Engineer: The target is ferredoxin from Phormidium ambiguum IAM M-71: MSTKTVLVCQSKACRKLGAAKVLAVFLAHSVPEVTVIGSTCLGQCGNGPMVLIEPEHIWYDRVNPDEVPAVIERHLKNDKPVLTMLYAKFHPKLK

The starting antibody Fv, with residues numbered sequentially along each chain and prefixed H: or L:, is: VH: QVQLQQSGPELVKPGVSVKISCKASGYTFTGASMYWVKQRPGQGLEWIGWIRPFDGDTKYNEKFKGKATLTADTSSSTASMQLSSLTSEDSAVYFCARFGNLALAYWGQGTSVTVSS VL: DIVLTQSPASLAVSLGQRATISCRASESLYKYGLDLLNWYQQKPGQPPKLLIYRASNLESGIPARFSGSGSRTDFTLTINPVEADDVATYYCQQTASSPLTFGSGTKLEIK

Structure prediction before any mutation:
Amino acid sequence: MSTKTVLVCQSKACRKLGAAKVLAVFLAHSVPEVTVIGSTCLGQCGNGPMVLIEPEHIWYDRVNPDEVPAVIERHLKNDKPVLTMLYAKFHPKLK
Amino acid sequence: QVQLQQSGPELVKPGVSVKISCKASGYTFTGASMYWVKQRPGQGLEWIGWIRPFDGDTKYNEKFKGKATLTADTSSSTASMQLSSLTSEDSAVYFCARFGNLALAYWGQGTSVTVSS
Amino acid sequence: DIVLTQSPASLAVSLGQRATISCRASESLYKYGLDLLNWYQQKPGQPPKLLIYRASNLESGIPARFSGSGSRTDFTLTINPVEADDVATYYCQQTASSPLTFGSGTKLEIK
């Protein structure tokens, strides 16, 4: 099974946009072989809540807590990134 | 079980190009980025670049821009690196390595490239 | 570019003793709340093998006699006790900044 790491930005800017709840929903839904980490700033000011999923180098921006279950079921469990949520700046080839 | 099988050794003349393949199995190919690393005989390790097979995006070490081109074919689960305009300085063992745990967790067996005059 | 300086360049250790290998980074490797420093073992004719990831986490299948410590710029790989199978070259490597870089290596021998 592939090990994944979910980095949920907990910077001040991201937390003002709801990143604490985003992290809480990820943590409440344990997935085997997935580690969820509340990270320091991911370097993408103003686009939060930011989520980075490794080892794919997949970035999600403006993540709403209500969207987290889709990320869990589709991306984390089934290796199918949620295309509508992708951070366009870092995924320009999927336009 | 993750496996990365690289293409065989290359003995080539200066000025030509070579393409090294890395066939992945034991995981979802689009589920991890693939890295390439150079090792000259008796020397350390240099990162060349990575490719994200999910969308084909790449990042290169500036030293290898114009030298290396990374591609991925999701239908065959194969990552490839082309090295252009070969010189004796390109003689090395080249590795593909799959990202995981924020590290290079799984490595191919290496492909030896020898550039002879 | 972040330079990783390993010391010593070579090390001879008796079987059953402790080996200590140092890696010092020219800049902090602390990013995203993690110390992004990894350790690899490489034997002649083989690819590197991951031993330790993110400073101190033991990779699955690696014996517990390998351990990593340190943070920010100063990191240590410890092998205790050293066994004959540990004859290899050891590399540190950082993923905190592009370009990804490796240390120059430490060759471990049995004396």
């Amino acid at each position: 099974m592939s090990t994944k790491t979910v980095l949920v930005c907990q910077s001040k800017a991201c937390r003002k946009l709801g990143a604490a709840k985003v992290l809480a929903v990820f943590l409440a839904h344990s997935v085997p072989e997935v580690t969820v980490i509340g990270s320091t700033c991911l370097g993408q000011c103003g686009n939060g809540p930011m989520v980075l999923i490794e080892p794919e180098h997949i970035w999600y921006d403006r993540v709403n807590p209500d969207e987290v279950p889709a990320v869990i079921e589709r991306h984390l469990k089934n290796d199918k990134p949620v295309l509508t949520m992708l951070y366009a700046k870092f995924h320009p080839k999927l336009k | 079980q993750v496996q990365l099988q690289q293409s065989g050794p290359e003995l080539v003349k200066p000025g030509v190009s070579v393409k090294i393949s890395c066939k992945a199995s034991g995981y979802t190919f689009t589920g991890a980025s693939m890295y390439w690393v150079k090792q000259r005989p008796g020397q350390g390790l240099e990162w060349i670049g990575w490719i994200r097979p999910f969308d084909g995006d790449t990042k290169y070490n500036e030293k290898f821009k114009g030298k290396a081109t990374l591609t991925a074919d999701t239908s065959s689960s194969t990552a490839s690196m082309q090295l252009s305009s070969l010189t004796s300085e390109d003689s090395a063992v080249y590795f593909c390595a799959r990202f995981g745990n924020l590290a290079l967790a799984y490595w191919g067996q290496g492909t030896s490239v020898t550039v002879s005059s | 570019d972040i330079v990783l300086t390993q010391s010593p360049a070579s090390l001879a250790v008796s079987l059953g003793q402790r080996a200590t290998i140092s890696c010092r980074a020219s800049e902090s490797l602390y990013k995203y709340g993690l110390d992004l420093l990894n350790w690899y073992q490489q034997k002649p004719g083989q690819p590197p093998k991951l031993l330790i990831y993110r400073a101190s986490n033991l990779e699955s299948g690696i014996p517990a006699r390998f351990s990593g410590s340190g943070s920010r710029t100063d990191f240590t790989l410890t092998i205790n006790p050293v066994e004959a199978d540990d004859v290899a070259t050891y590399y540190c490597q950082q993923t905190a900044s592009s370009p990804l870089t490796f240390g120059s290596g430490t060759k471990l021998e049995i004396k």

Analyst: All structures and binding changes here are computed predictions, unconfirmed by measurement.

Engineer: The first trial changes T to Q at position H:28, A to G at H:32 and Y to W at H:35. The old residues touch the target's D79, P55 and H57, respectively. Could you tell me whether affinity improves?

Analyst: No, predicted affinity drops sharply. No reliable pose emerges, so the damage can't be traced to one edit. The starting design remains our template, the best so far.

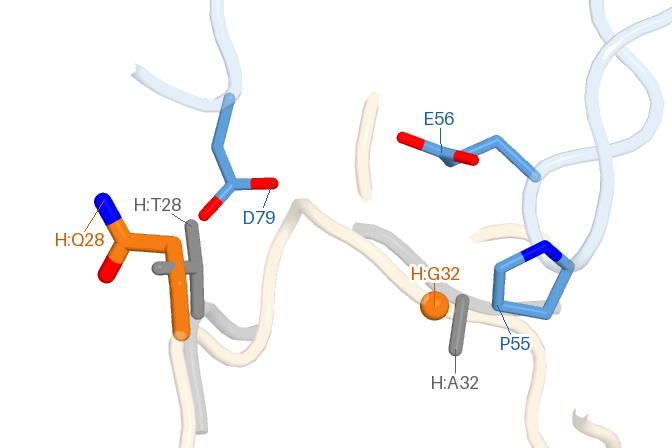
T to Q at H:28 and A to G at H:32 near target P55 and D79, with old side chains gray, new ones orange and target residues blue. Here and below, any dashes link polar atoms that lie close in one sampled model; the text goes by what most predictions agree on, which may be fewer bonds.

Engineer: Take S to F at H:33, R to N at H:52 and L to T at H:102. The serine hydrogen-bonds to target P55 and E56, the arginine to H57, F90 and H91, and the leucine meets E54. Is this a poorer binder?

Analyst: Yes, it is predicted to be far poorer, with no dependable placement. Crowding by phenylalanine and loss of the arginine's bonds are plausible causes.

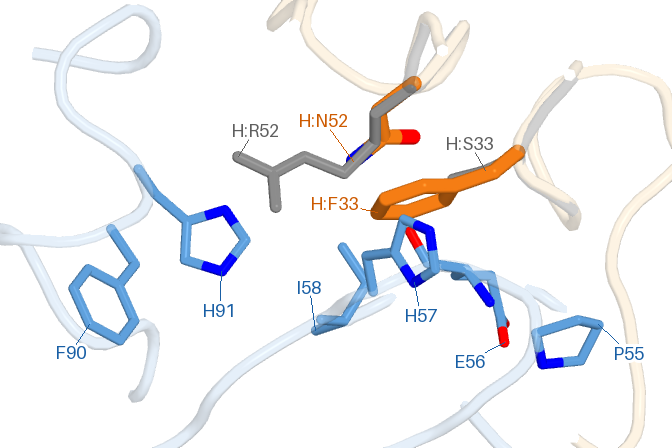
S to F at H:33 and R to N at H:52, overlaid on the template's pose near target P55, H57 and H91.

Engineer: Consider G to L at H:31, F to M at H:99 and L to V at L:29. The glycine grazes target K4, P55 and E56, the phenylalanine rests against P55 and H57, and L:29 has no lasting contact. Favourable or unfavourable?

Analyst: Favourable in the prediction, so all three enter the template. H:L31 reaches target E56, D79 and P81, while H:M99 only brushes P55. H:S33 gains a hydrogen bond to H57, and H:L102 contacts T5. The new leucine may fill space that glycine leaves empty, though its effect isn't isolated.

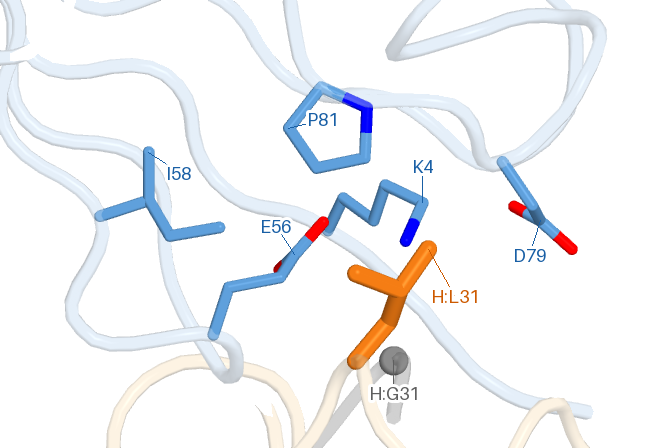
G to L at H:31 beside target E56, D79 and P81.

Engineer: Now S to A at H:33, L to F at H:102 and Y to G at L:32. The serine bonds to target P55 and H57, and the leucine touches T5 and E54. The tyrosine covers L7, L42 and L52, its backbone bonding to T40. Stronger or weaker?

Analyst: Weaker, the prediction suggests. H:F102 adds target L7, but L:G32 keeps only a bond to T40, and H:T28 loses D79. Uncovering the target's leucines probably costs hydrophobic contact.

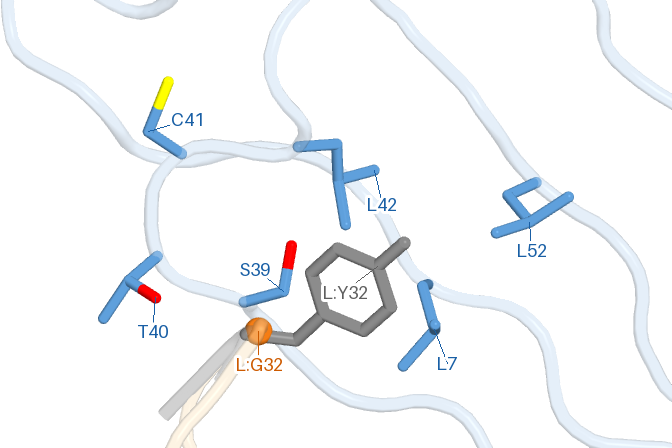
Y to G at L:32 beside target L7, T40, L42 and L52.

Engineer: Try D to A at H:57, which skims target F90 and K93, with Y to D at L:32, on that leucine patch. What is the consequence?

Analyst: Decline, predicted to be large. There is no trustworthy pose, but burying a charge against leucines would likely be costly.

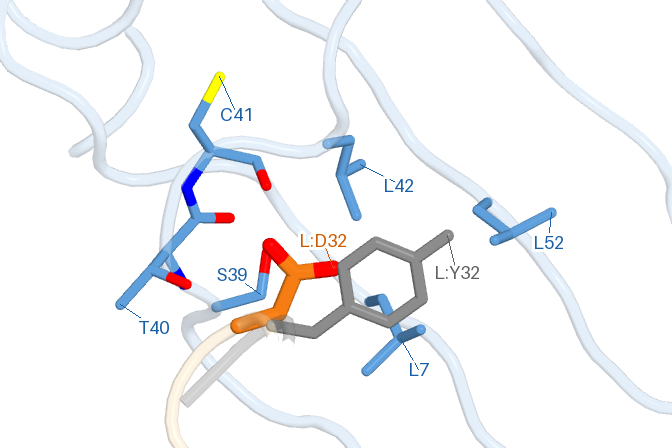
Y to D at L:32, overlaid on the template's pose near target L7, L42 and L52.

Engineer: What about D to H at H:55, R to T at H:98 and Y to N at L:32? The aspartate touches target L94, the arginine hydrogen-bonds to S2, and the tyrosine covers the leucines. Is this better than the template?

Analyst: No, it is computed to bind far more poorly, and its placement is uncertain. Asparagine seems too small and polar for the patch, though any of the edits could contribute.

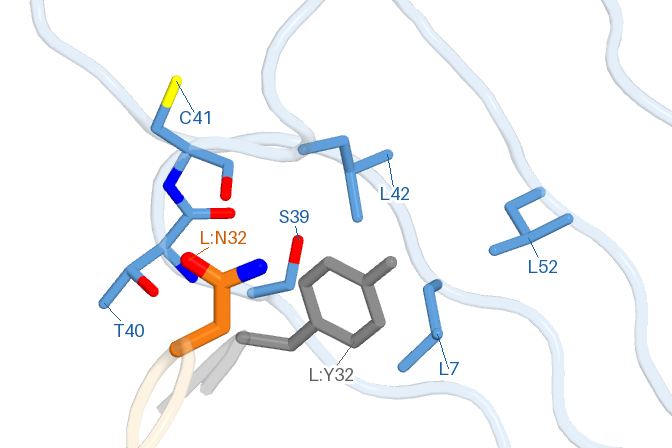
Y to N at L:32, overlaid on the template's pose near target L7, T40 and L42.

Engineer: Next come Y to H at H:27, D to E at H:55 and M to F at H:99. The tyrosine grazes target S2, the aspartate meets L94, and the methionine brushes P55. Does affinity improve?

Analyst: No, modelled affinity falls steeply. H:E55 keeps target L94 and bonds to H91, and H:F99 rests on P55, while H:H27 has no stable contact and H:S33 stops packing against H57. These contacts don't explain so large a drop.

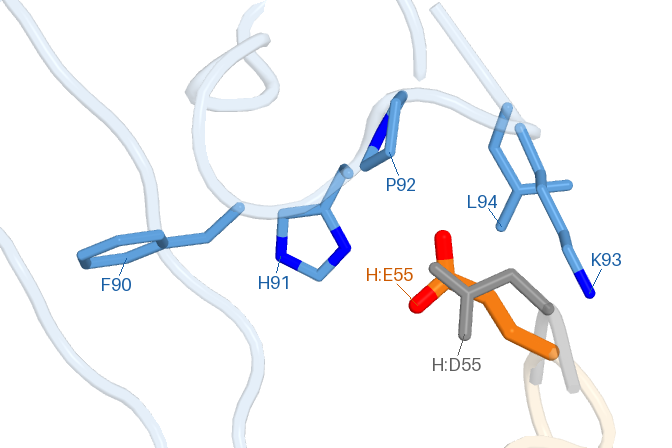
D to E at H:55 beside target H91 and L94.

Engineer: Take L to Y at H:31, which contacts target E56, D79 and P81, and S to D at H:33, which bonds to P55 and H57. Is that a poorer binder?

Analyst: Yes, much poorer by prediction, with no settled pose. Aspartate may be repelled by target E56, and tyrosine may be too bulky.

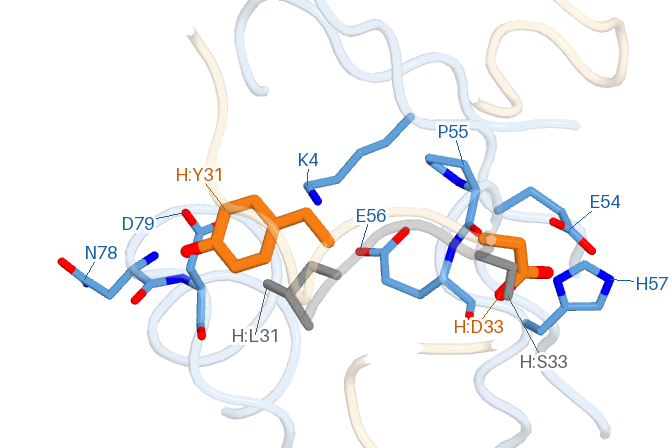
L to Y at H:31 and S to D at H:33, overlaid on the template's pose near target E56, H57 and D79.

Engineer: Consider L to F at H:31, F to Y at H:54 and Y to F at L:32. The first touches target E56, D79 and P81, the second I58, P81, L83, L86 and L94, and the third T40 and the leucine patch. Favourable or unfavourable?

Analyst: Strongly unfavourable, as modelled. H:F31 loses target P81, H:Y54 loses L86, and L:F32 loses L52 and a bond to T40. These surfaces may need a precise shape that even conservative edits disturb.

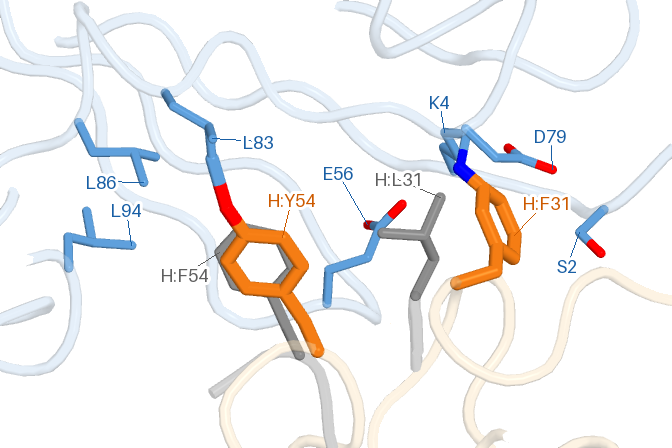
F to Y at H:54 and L to F at H:31 near target E56, D79, L83, L86 and L94.

Engineer: Would D to N at H:55 alone, where aspartate lies against target L94, make a stronger or weaker candidate?

Analyst: Far weaker, the prediction says, and no credible pose appears. The side chains are similar in size, so the negative charge may matter, although the L94 contact doesn't explain why.

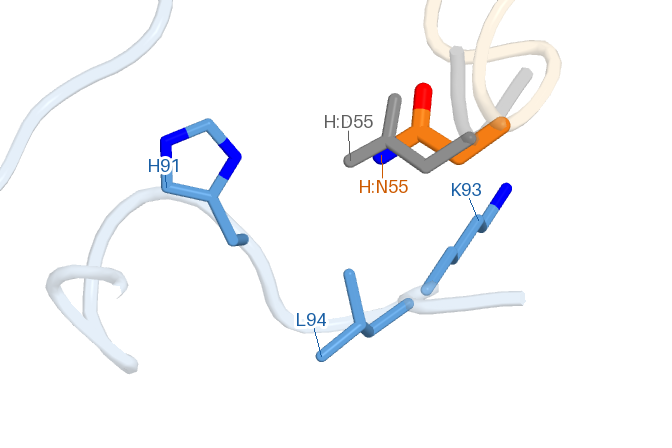
D to N at H:55 near target H91, K93 and L94.

Engineer: Now T to R at H:28, F to V at H:54 and Y to T at L:32. The threonine bonds to target D79, and the rings cover the patches around L94 and L42, respectively. A verdict on the consequence?

Analyst: Decline, and a steep one is expected. The pose is unresolved, but small branched residues probably can't cover what the rings do.

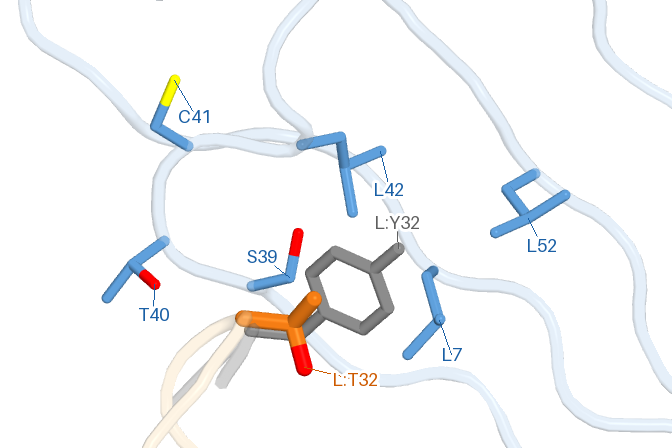
Y to T at L:32 near target L7, L42 and L52.

Engineer: Try R to L at H:52, which bonds to target H57, F90 and H91, with D to E at H:55, which touches L94. Is this version better than the template?

Analyst: No, it's a poorer binder by prediction. H:L52 rests on target E56 and H:E55 bonds to H91. H:Y106 gains M1 and S2, but some packing around P55 and H57 goes. The gains may not repay the arginine's lost hydrogen bonds.

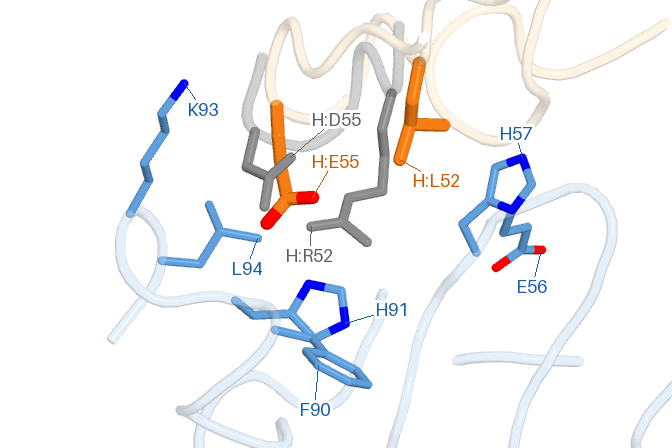
R to L at H:52 and D to E at H:55 near target E56, H57, H91 and L94.

Engineer: Take S to Q at H:33, G to L at H:100 and L to N at H:102. The serine bonds to target P55 and H57, the glycine grazes T3, and the leucine meets T5 and E54. Does affinity improve?

Analyst: No, computed affinity drops heavily, with no reliable pose. Larger residues at H:33 and H:100 may not fit.

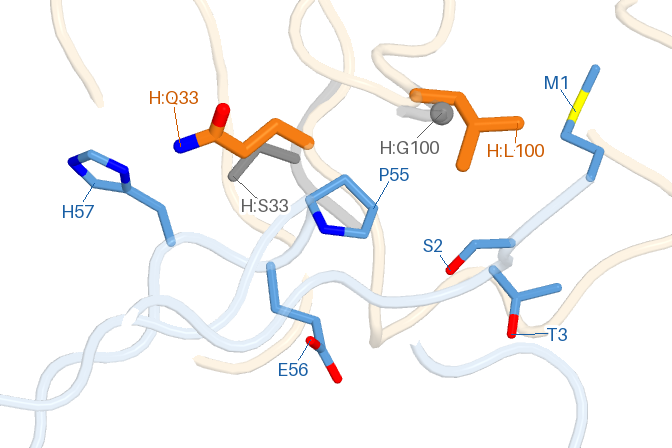
S to Q at H:33 and G to L at H:100 near target T3, P55 and H57.

Engineer: What about S to A at H:33 alone? The serine's backbone bonds to target P55, and it both touches and hydrogen-bonds to H57. Is this a poorer binder?

Analyst: No, it is predicted to be better and becomes the template. Alanine keeps the P55 bond and H57 packing but gives up the H57 bond. Perhaps the hydroxyl doesn't repay the cost of shedding water. This suggests that the fourth trial's decline comes from its other edits.

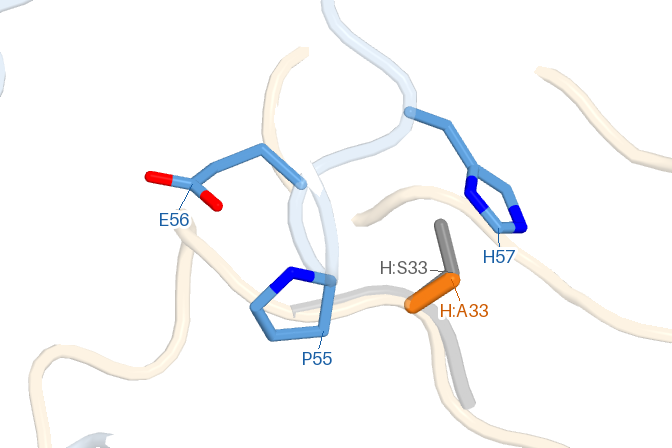
S to A at H:33 beside target P55, E56 and H57.

Engineer: Consider A to L at H:32, which touches target P55, and D to E at H:57, which in this template forms a salt bridge with K93. Favourable or unfavourable?

Analyst: Favourable, as computed, and both carry forward. H:L32 spans target T3, K4 and P55, while H:E57 loses the bridge and only skims F90. H:W50 gains a bond to target H57 and H:R52 to E56's backbone, though some packing on H57 goes. Leucine's reach may explain the gain, but neither edit is tested alone.

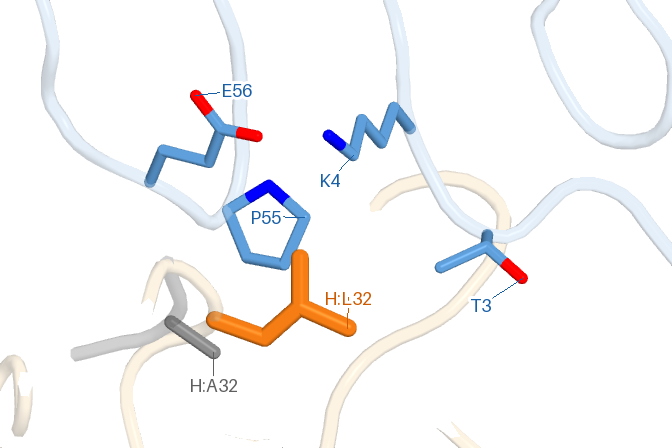
A to L at H:32 beside target T3, K4 and P55.

Engineer: Now R to Q at H:98, Y to V at H:106 and Y to N at L:32. The first grazes target T3, the second rests on M1, and the third covers the leucine patch. Stronger or weaker?

Analyst: Much weaker, it seems from the prediction, with no dependable pose. Losing aromatic cover is again a likely contributor.

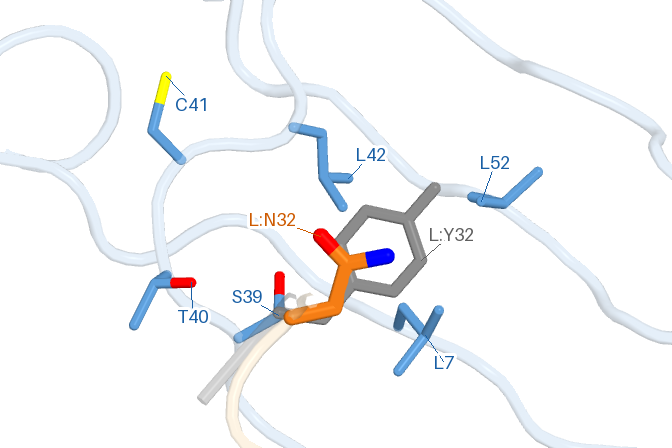
Y to N at L:32 near target L7, T40, L42 and L52.

Engineer: Which design is best overall?

Analyst: The template from trial fifteen: VH: QVQLQQSGPELVKPGVSVKISCKASGYTFTLLAMYWVKQRPGQGLEWIGWIRPFDGETKYNEKFKGKATLTADTSSSTASMQLSSLTSEDSAVYFCARMGNLALAYWGQGTSVTVSS VL: DIVLTQSPASLAVSLGQRATISCRASESVYKYGLDLLNWYQQKPGQPPKLLIYRASNLESGIPARFSGSGSRTDFTLTINPVEADDVATYYCQQTASSPLTFGSGTKLEIK

It carries H:L31, H:L32, H:A33, H:E57, H:M99 and L:V29. It is predicted to bind far better than the start, with a confidently modelled interface.

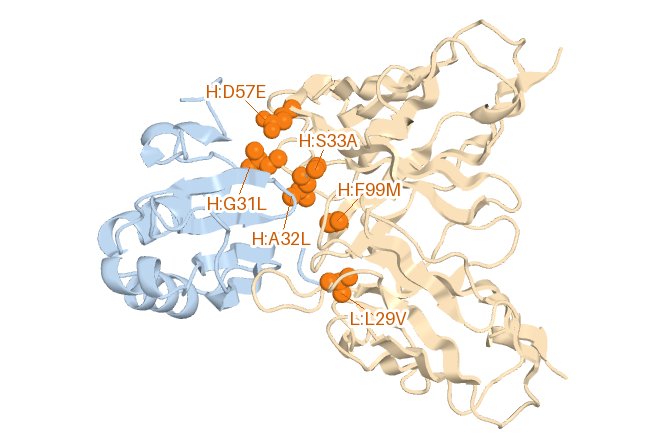
The final complex, with the target pale blue, the binder pale orange and side chains that differ from the start as orange spheres.

Engineer: What does this target want from a binder?

Analyst: The predictions favour leucines at H:31 and H:32 flanking the target's P55 and E56 loop, and a small alanine at H:33 bonding to P55 through its backbone. H:Y35, H:W50 and H:R52 supply hydrogen bonds around target H57, and H:T28 bonds to D79. They also favour keeping H:F54 against target P81 and L94, aspartate at H:55, and L:Y32 over L7, L42 and L52.

They disfavour asparagine at H:55 most directly. Bulky or charged residues at H:33, rings at H:31 and replacements of H:R52, H:F54 or L:Y32 also look worth avoiding, though that evidence comes only from combined edits.